# Designing an antibody Fv against a DUF3240 domain-containing protein

Target, from a Spirochaetaceae bacterium (its residues carry no prefix): MDVTRTEIIANRALEEDIIERLREHGVPPLYTKVPAVHGAGSSGERHGDHVWPEENVLFLFYTDGAVARTIVDVVRSIKRQYPDTGVKLYQYQVDAIVL

Starting Fv (heavy chain H: and light chain L:, each numbered sequentially): VH: QVQLQESGPGLVKPSETLSLTCTVSGGSLDPDADTLGWIRQPPGKGLEWIGSILFSGLAFYNPSLKSRVTISVDTSKNQFSLKMNSMTAADTAVYYCARVRLYLRPDRGKLTPVREIYWGQGTLVTVSS VL: QSALTQPPSVSGAPGQRVAISCTGSSANIGSFGYVHWYQQLPRTAPKLLIYGNSKRASGVPDRFSGSQSGTSASLVITGLQPEDEADYFCQSYDLSLRAKVFGTGTKVTVL

Predicted structure:
């Protein structure tokens, strides 16, 4: 089974935009949202000695390759629109184990 | 301000192809942020989403219409278009183009999501023998 | 059958409160389908009133408010004014239809 796991870690302010844009592009309903994830991000390019945690959301998708490519395209558009706002995307292949 | 205007024939014969153009004026479009859409409204009835396109060219369609519909963009003319094949009387409606923007506004140290939608005036398309 | 159902009409006197329901399902409003509300004056294009369930669009008076609970949403107009006489539509995204869906529409009459 070709299953791609897509992870989106984004500033909480982008939550609605991400959901709406993905849905407008027919991304399947089976995703997991984890609210209120805290971490140090690259938003606001920091050169000081201290980084304050940002409140983020985490989206997890397990999809075929075509849907995974759609997710990438949507998130790239968001990142180009908001280059200084924290958005990270990671993908890797996983085995879907039939139980 | 950004303005949208539909243009095209008001009368189409059954089985023919509808071709509409939406011209965008009064501002610049962002290929990554702006979504352009077509929506129709039969007389005295509700609204139906036909499809949308990013100004960069990526399109998405209502599955109920997908076999008959093509949406495209011409960035050199600030125009996007709708083609709908095999028109029937059931396709008689006012056709609107729309521009949707989702963006973040700074507000007291927080980013607040904002939604803006600009609609064209609409153009009545009648499908009649 | 529409994925989002609204009452065909509601009415109220000037200054009164009216509420418009938008009844959906687990395939739309109930599955993080944010609800947007539009006002359509006669023979004009729709205008955005409420987005993301409860946020007012730019220039929309405080007397318009939106909410969502479960698989349904509501638009409330307080202090009803004669210019509020219009058709009102909710809109969400439906995962089963894989489409944006609009409600059946509600005509508000100011008495």
């Amino acid at each position: 089974m070709d299953v791609t796991r897509t992870e989106i870690i984004a500033n909480r302010a982008l939550e609605e935009d991400i959901i709406e844009r993905l849905r407008e592009h027919g991304v399947p309903p089976l995703y997991t949202k984890v609210p209120a994830v805290h971490g140090a991000g690259s938003s606001g390019e920091r050169h000081g000695d201290h980084v304050w945690p940002e409140e983020n959301v985490l989206f997890l998708f397990y999809t075929d390759g075509a849907v995974a490519r759609t997710i990438v395209d949507v998130v790239r558009s968001i990142k180009r629109q908001y280059p200084d706002t924290g958005v990270k995307l990671y993908q890797y292949q996983v085995d879907a184990i039939v139980l | 301000q950004v303005q949208l205007q539909e243009s095209g024939p008001g009368l189409v014969k059954p089985s023919e192809t509808l071709s509409l153009t939406c011209t965008v004026s009064g501002g610049s479009l962002d290929p990554d942020a702006d979504t352009l859409g077509w929506i129709r409204q039969p007389p005295g009835k509700g609204l139906e989403w036909i499809g949308s396109i990013l100004f960069s060219g990526l399109a998405f369609y209502n599955p109920s219409l997908k076999s008959r519909v093509t949406i495209s963009v011409d960035t050199s003319k600030n125009q996007f278009s709708l083609k709908m094949n095999s028109m029937t009387a059931a396709d008689t409606a006012v056709y609107y183009c729309a521009r949707v923007r989702l963006y973040l506004r700074p507000d007291r140290g927080k980013l607040t999501p904002v939604r803006e939608i600009y609609w064209g005036q609409g153009t009545l398309v009648t499908v009649s023998s | 059958q529409s994925a989002l159902t609204q009452p065909p009409s509601v009415s109220g006197a000037p200054g009164q409160r009216v509420a418009i329901s938008c009844t959906g399902s687990s395939a739309n409003i109930g599955s993080f389908g944010y609800v947007h509300w539009y006002q359509q004056l006669p023979r004009t294009a729709p205008k955005l009133l409420i987005y993301g369930n409860s946020k007012r669009a730019s220039g929309v008076p405080d007397r318009f408010s939106g909410s969502q609970s479960g698989t349904s949403a509501s638009l409330v107009i307080t202090g009803l004014q004669p210019e509020d006489e219009a058709d009102y539509f909710c809109q969400s995204y439906d995962l089963s239809l894989r489409a944006k869906v609009f409600g059946t529409g509600t005509k508000v009459t100011v008495l």

No experiment stands behind these structures or outcomes; all are computed predictions.

## CDR-H3 and CDR-L1

Problem: Up, down, or flat: how does swapping H:Tyr103 to Arg affect predicted binding relative to the parent, the best design so far?

Solution: Flat. The tyrosine's backbone hydrogen bond to Tyr82 disappears, and arginine only grazes Gln81 and Tyr82. Next door, H:Leu102 gains packing against Arg21, which may compensate. The starting design remains the parent.

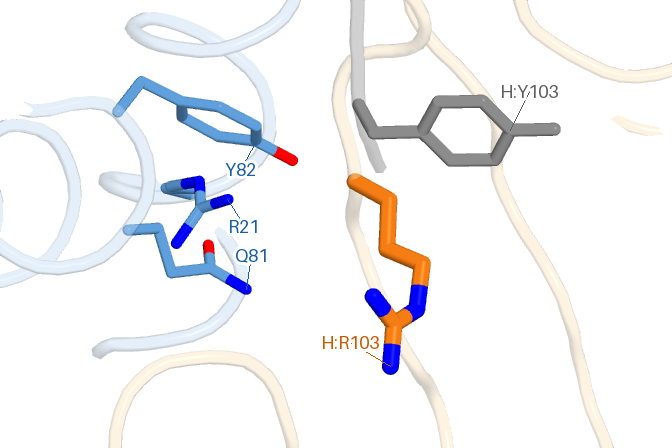
H:Tyr103 to Arg near Arg21, Gln81 and Tyr82, with the old side chain gray, the new one orange and target residues blue. In every panel, a dashed line is a polar contact in that particular model; the text follows the consensus of the predictions, so the two can differ.

Problem: Is H:Leu102 to Ile worth synthesizing for tighter binding?

Solution: No, it is predicted to bind worse. Leucine rests against Asp17 and makes backbone hydrogen bonds to Arg21, Gln81 and Tyr82. The isoleucine variant cannot be placed reliably. Isoleucine branches right beside the backbone, which may disturb the loop shape those bonds need.

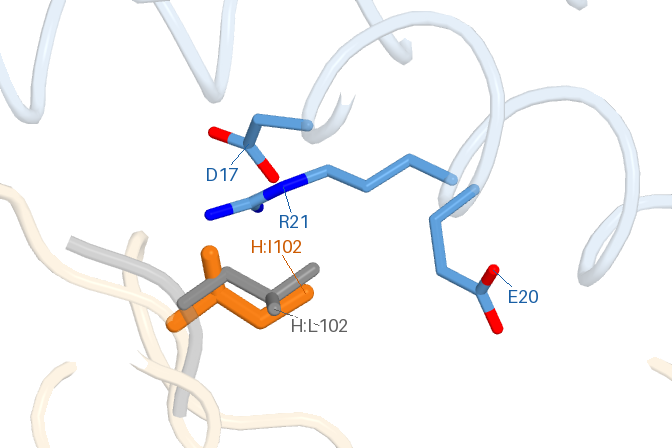
H:Leu102 to Ile near Asp17, Glu20 and Arg21.

Problem: In what direction, if any, would L:Ser31 to Glu move predicted binding?

Solution: It stays put. Serine makes a backbone hydrogen bond to Arg23, while glutamate, despite a charge that suits arginine, finds no lasting partner. L:His36 also loses its bond to Glu20, and H:Leu102 gains packing on Arg21.

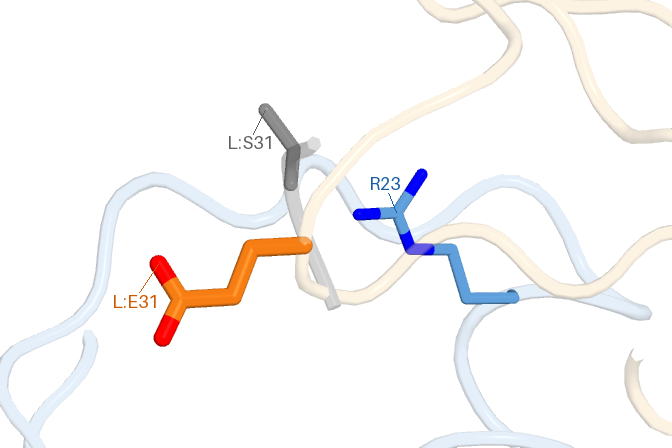
L:Ser31 to Glu near Arg23.

Problem: Which way does the computed affinity move with H:Leu104 to Phe?

Solution: Sharply downward. Leucine nestles against Ala13, Leu14 and Tyr82, with a backbone hydrogen bond to Tyr82. Phenylalanine leaves the binding position uncertain. This hydrophobic patch probably lacks room for a broad, rigid ring.

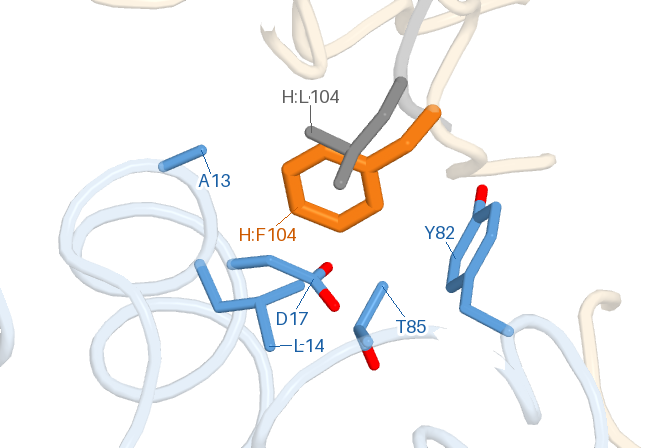
H:Leu104 to Phe among Ala13, Leu14, Asp17, Tyr82 and Thr85.

## CDR-H2, CDR-L1 and CDR-H1

Problem: Suppose H:Phe60 is swapped to Thr. Is that a predicted upgrade for binding?

Solution: No, more of a wash. The ring covers Glu24, His25 and Gly26. Threonine keeps the His25 contact and hydrogen-bonds to the Glu24 backbone, while L:Tyr93 adds a backbone bond to Arg23. Polar contacts seem to make up for the lost packing.

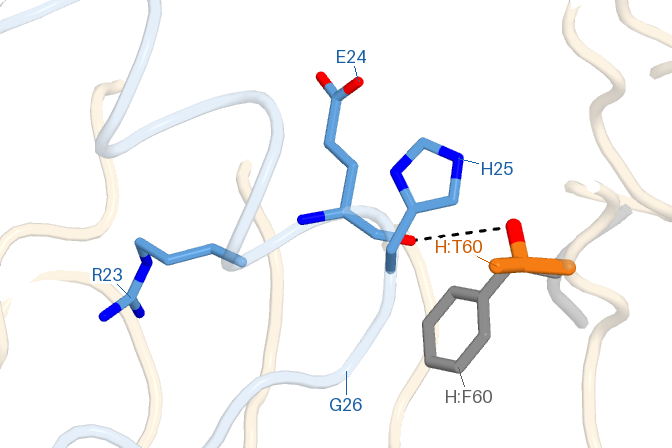
H:Phe60 to Thr near Arg23, Glu24, His25 and Gly26.

Problem: Does L:Gly33 to Ala send predicted binding up, down, or leave it flat?

Solution: Flat. Glycine has no persistent target contact, and alanine's methyl only brushes Arg23. Packing is reshuffled elsewhere: H:Phe60, for example, trades Glu24 for Thr70, and H:Leu104 loses Leu14. Gains and losses apparently balance.

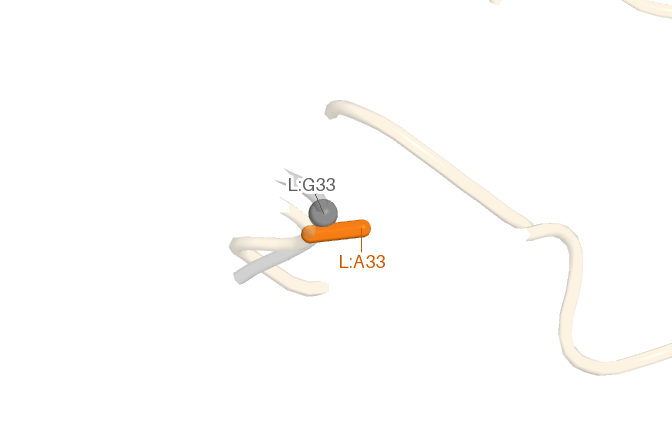
L:Gly33 to Ala, with the old binder laid onto the new pose and no target residue close enough to draw.

Problem: If tighter binding is the goal, is L:Phe32 to Arg worth making?

Solution: Probably not; predicted binding looks unchanged. Phenylalanine lies against Lys33, whereas arginine lies against Tyr31 and makes a backbone hydrogen bond to Arg23. The Fv shifts, gaining heavy-chain contacts with His25, Thr70 and Asp73 but losing light-chain packing on Glu16, Ile19 and Arg23.

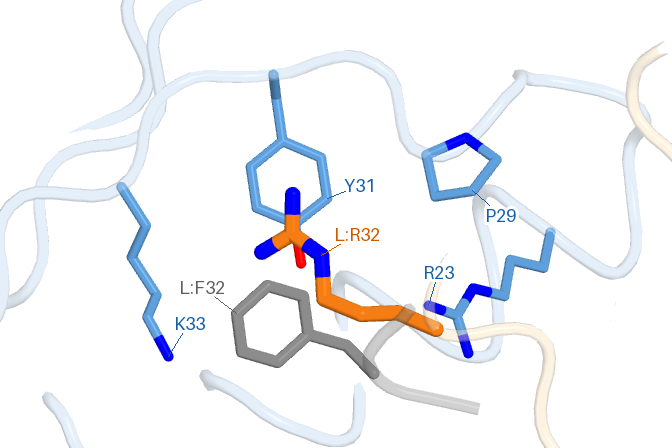
L:Phe32 to Arg near Arg23, Pro29, Tyr31 and Lys33.

Problem: Where, if anywhere, would H:Ala33 to His move modelled binding?

Solution: Downward. Alanine sits against Gln81, and with histidine no dependable pose emerges. A gap that suits a methyl group may be too tight for an imidazole ring.

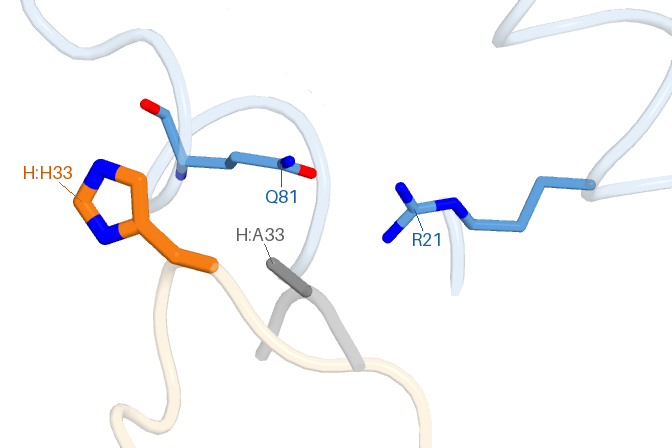
H:Ala33 to His near Arg21 and Gln81.

## Along CDR-H3

Problem: Which direction does predicted affinity take with H:Arg115 to Phe?

Solution: Strongly upward, and this variant becomes the parent. Arginine forms a salt bridge with Glu20; phenylalanine instead packs against Glu24, and the Fv shifts. H:Thr35 now touches and hydrogen-bonds to His25, and H:Ser56 bonds to Asp73. Some packing is lost, including H:Asp32 on Ser77 and H:Leu104 on Leu14.

An exposed salt bridge competes with water and can be worth little, while a ring can cover the carbon stretch of a glutamate. The benefit may come from this packing, the new pose, or both.

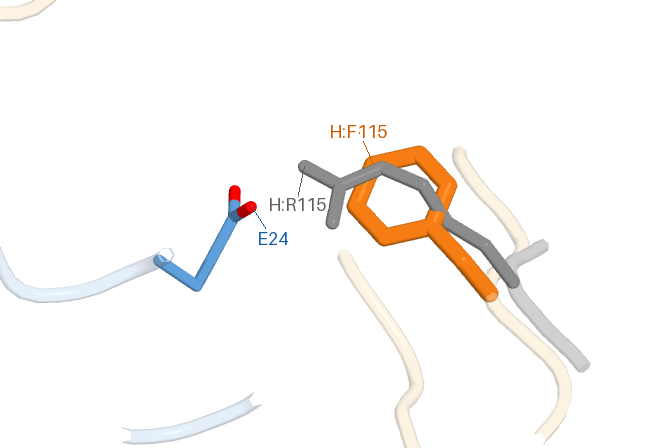
H:Arg115 to Phe near Glu24, with the old binder laid onto the new pose.

Problem: Suppose this parent has H:Leu102 swapped to Ser. Would binding be expected to improve?

Solution: No, it is a large predicted downgrade. Leucine now packs on Arg21 and Glu24 and keeps its backbone bond to Arg21. The serine variant has no trustworthy placement. A small polar side chain probably cannot replace the nonpolar bulk lying against this helix.

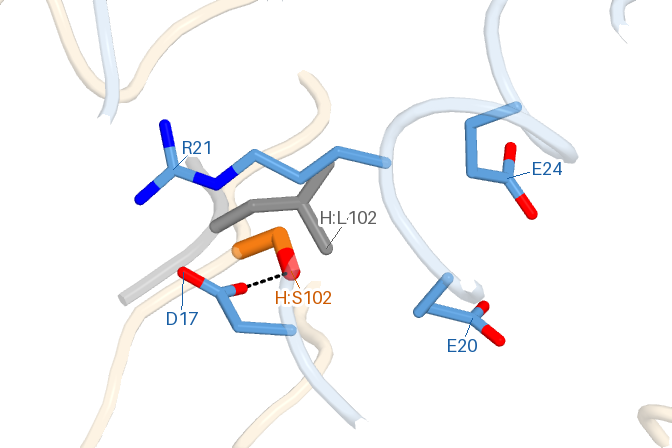
H:Leu102 to Ser near Asp17, Glu20, Arg21 and Glu24.

Problem: Up, down, or flat: what does H:Tyr103 to Val do to computed binding?

Solution: Down, by a lot. In this parent tyrosine only skims Asp17, Arg21, Gln81 and Tyr82, and valine skims just Tyr82. Losses appear elsewhere: the H:Asp32 backbone bond to Arg21, H:Leu102 packing on Glu24, and H:Leu111 packing on His50. Since arginine was tolerated, though in the earlier parent, valine's shortness or early branching may unsettle the loop.

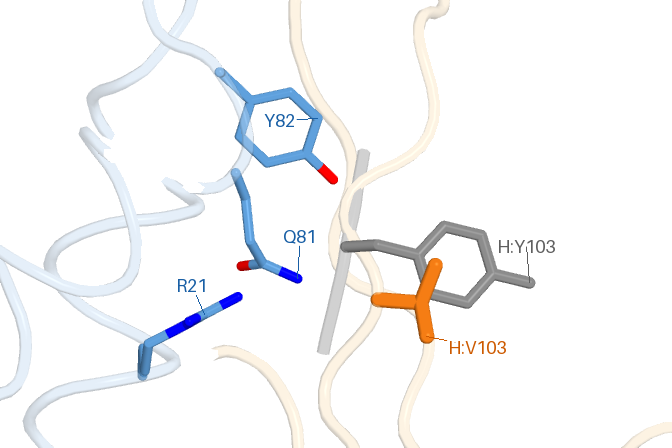
H:Tyr103 to Val near Arg21, Gln81 and Tyr82.

Problem: Is H:Leu102 to Phe worth synthesizing to tighten binding?

Solution: Yes, likely worth it: predicted binding improves, and this becomes the parent, keeping H:Phe115. The ring retains leucine's packing on Arg21 and Glu24 and adds Glu20. The backbone hydrogen bond moves from Arg21 to Gln81, and H:Pro113 gains packing on Asp17. Unlike isoleucine or serine, phenylalanine offers bulk without branching beside the backbone, which seems to suit these long charged side chains.

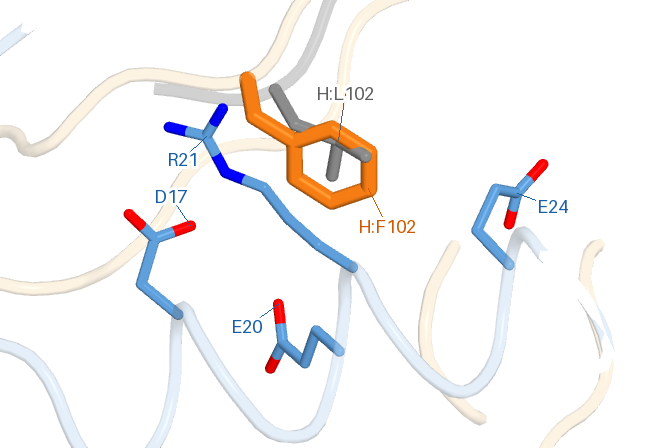
H:Leu102 to Phe near Asp17, Glu20, Arg21 and Glu24.

Problem: In what direction, if any, would H:Pro106 to Leu shift predicted binding?

Solution: No direction; it stays put. Proline leans on His50, but leucine holds no steady contact, and H:Leu111 loses His50 too. That outlying loop contact apparently contributes little.

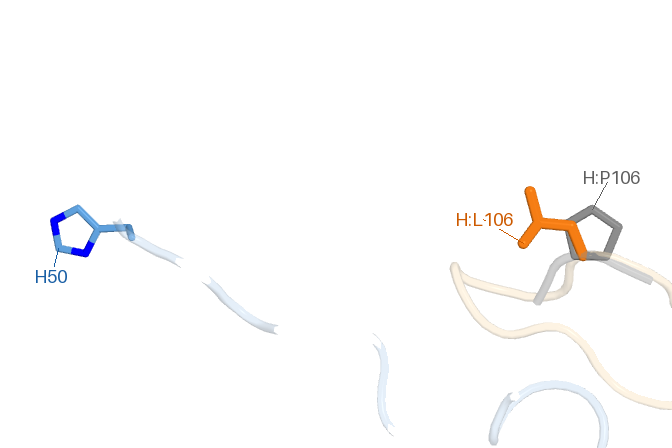
H:Pro106 to Leu near His50.

## Around Arg23, Glu24 and His25

Problem: Which way does modelled affinity move with L:Tyr34 to Trp?

Solution: Nowhere; it holds level. Tyrosine packs on Arg23. Tryptophan keeps that contact, reaches Glu20 and hydrogen-bonds to Glu24. The contacts do not explain why these additions bring no gain.

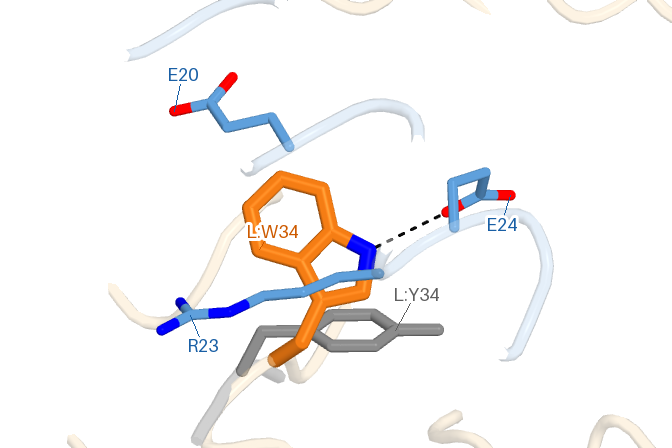
L:Tyr34 to Trp near Glu20, Arg23 and Glu24.

Problem: Suppose H:Thr35 is swapped to Tyr. Is that a predicted upgrade?

Solution: No, about even. Both residues pack on His25, but the longer tyrosine hydrogen-bonds to Glu24 instead of His25. L:Lys100 loses packing on Glu24, and H:Pro106 and H:Leu111 lose His50. One polar partner seems simply to replace another, and the parent stands.

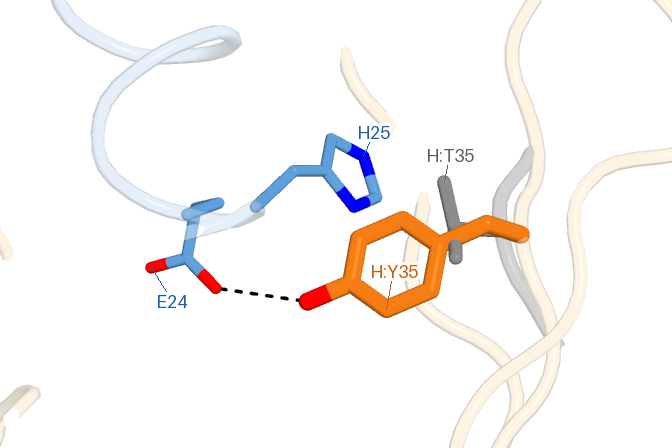
H:Thr35 to Tyr near Glu24 and His25.

## The whole interface

The best design carries H:Arg115 to Phe and H:Leu102 to Phe, and is predicted to bind far better than the start, with a confidently modelled interface.

Its sequence: VH: QVQLQESGPGLVKPSETLSLTCTVSGGSLDPDADTLGWIRQPPGKGLEWIGSILFSGLAFYNPSLKSRVTISVDTSKNQFSLKMNSMTAADTAVYYCARVRFYLRPDRGKLTPVFEIYWGQGTLVTVSS VL: QSALTQPPSVSGAPGQRVAISCTGSSANIGSFGYVHWYQQLPRTAPKLLIYGNSKRASGVPDRFSGSQSGTSASLVITGLQPEDEADYFCQSYDLSLRAKVFGTGTKVTVL

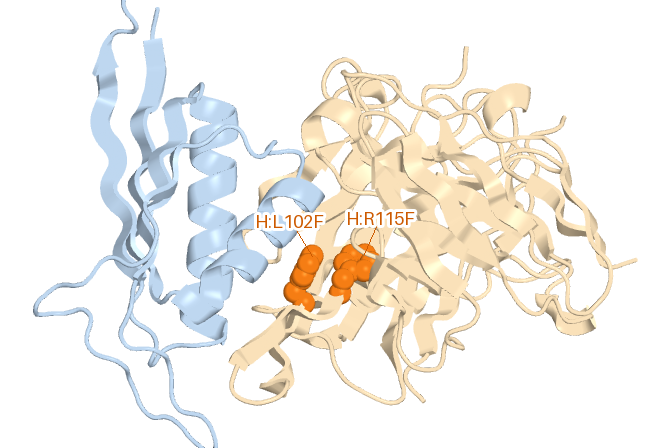
The final complex, with the target pale blue, the binder pale orange and side chains that differ from the start as orange spheres.

The predictions favor aromatic packing against the target's charged helix, with H:Phe102 across Glu20, Arg21 and Glu24, and H:Phe115 on Glu24. They also favor leucine at H:104, beside Asp17 and Tyr82, a long side chain such as tyrosine at H:103, and, in the starting pose, small alanine at H:33.

Around this core, H:Asp32 pairs with Arg80, L:Lys55 with Glu20 and L:Lys100 with Glu24, while H:Ser56 hydrogen-bonds to Asp73. No trial swaps these residues, so their individual value is unknown. H:35, H:60, H:106 and L:31 through L:34 each tolerate the one swap tried, without predicted gain.

The predictions argue against isoleucine or serine at H:102, valine at H:103, phenylalanine at H:104 and histidine at H:33. They favor nonpolar bulk fitted to each site over simply adding charges or hydrogen bonds.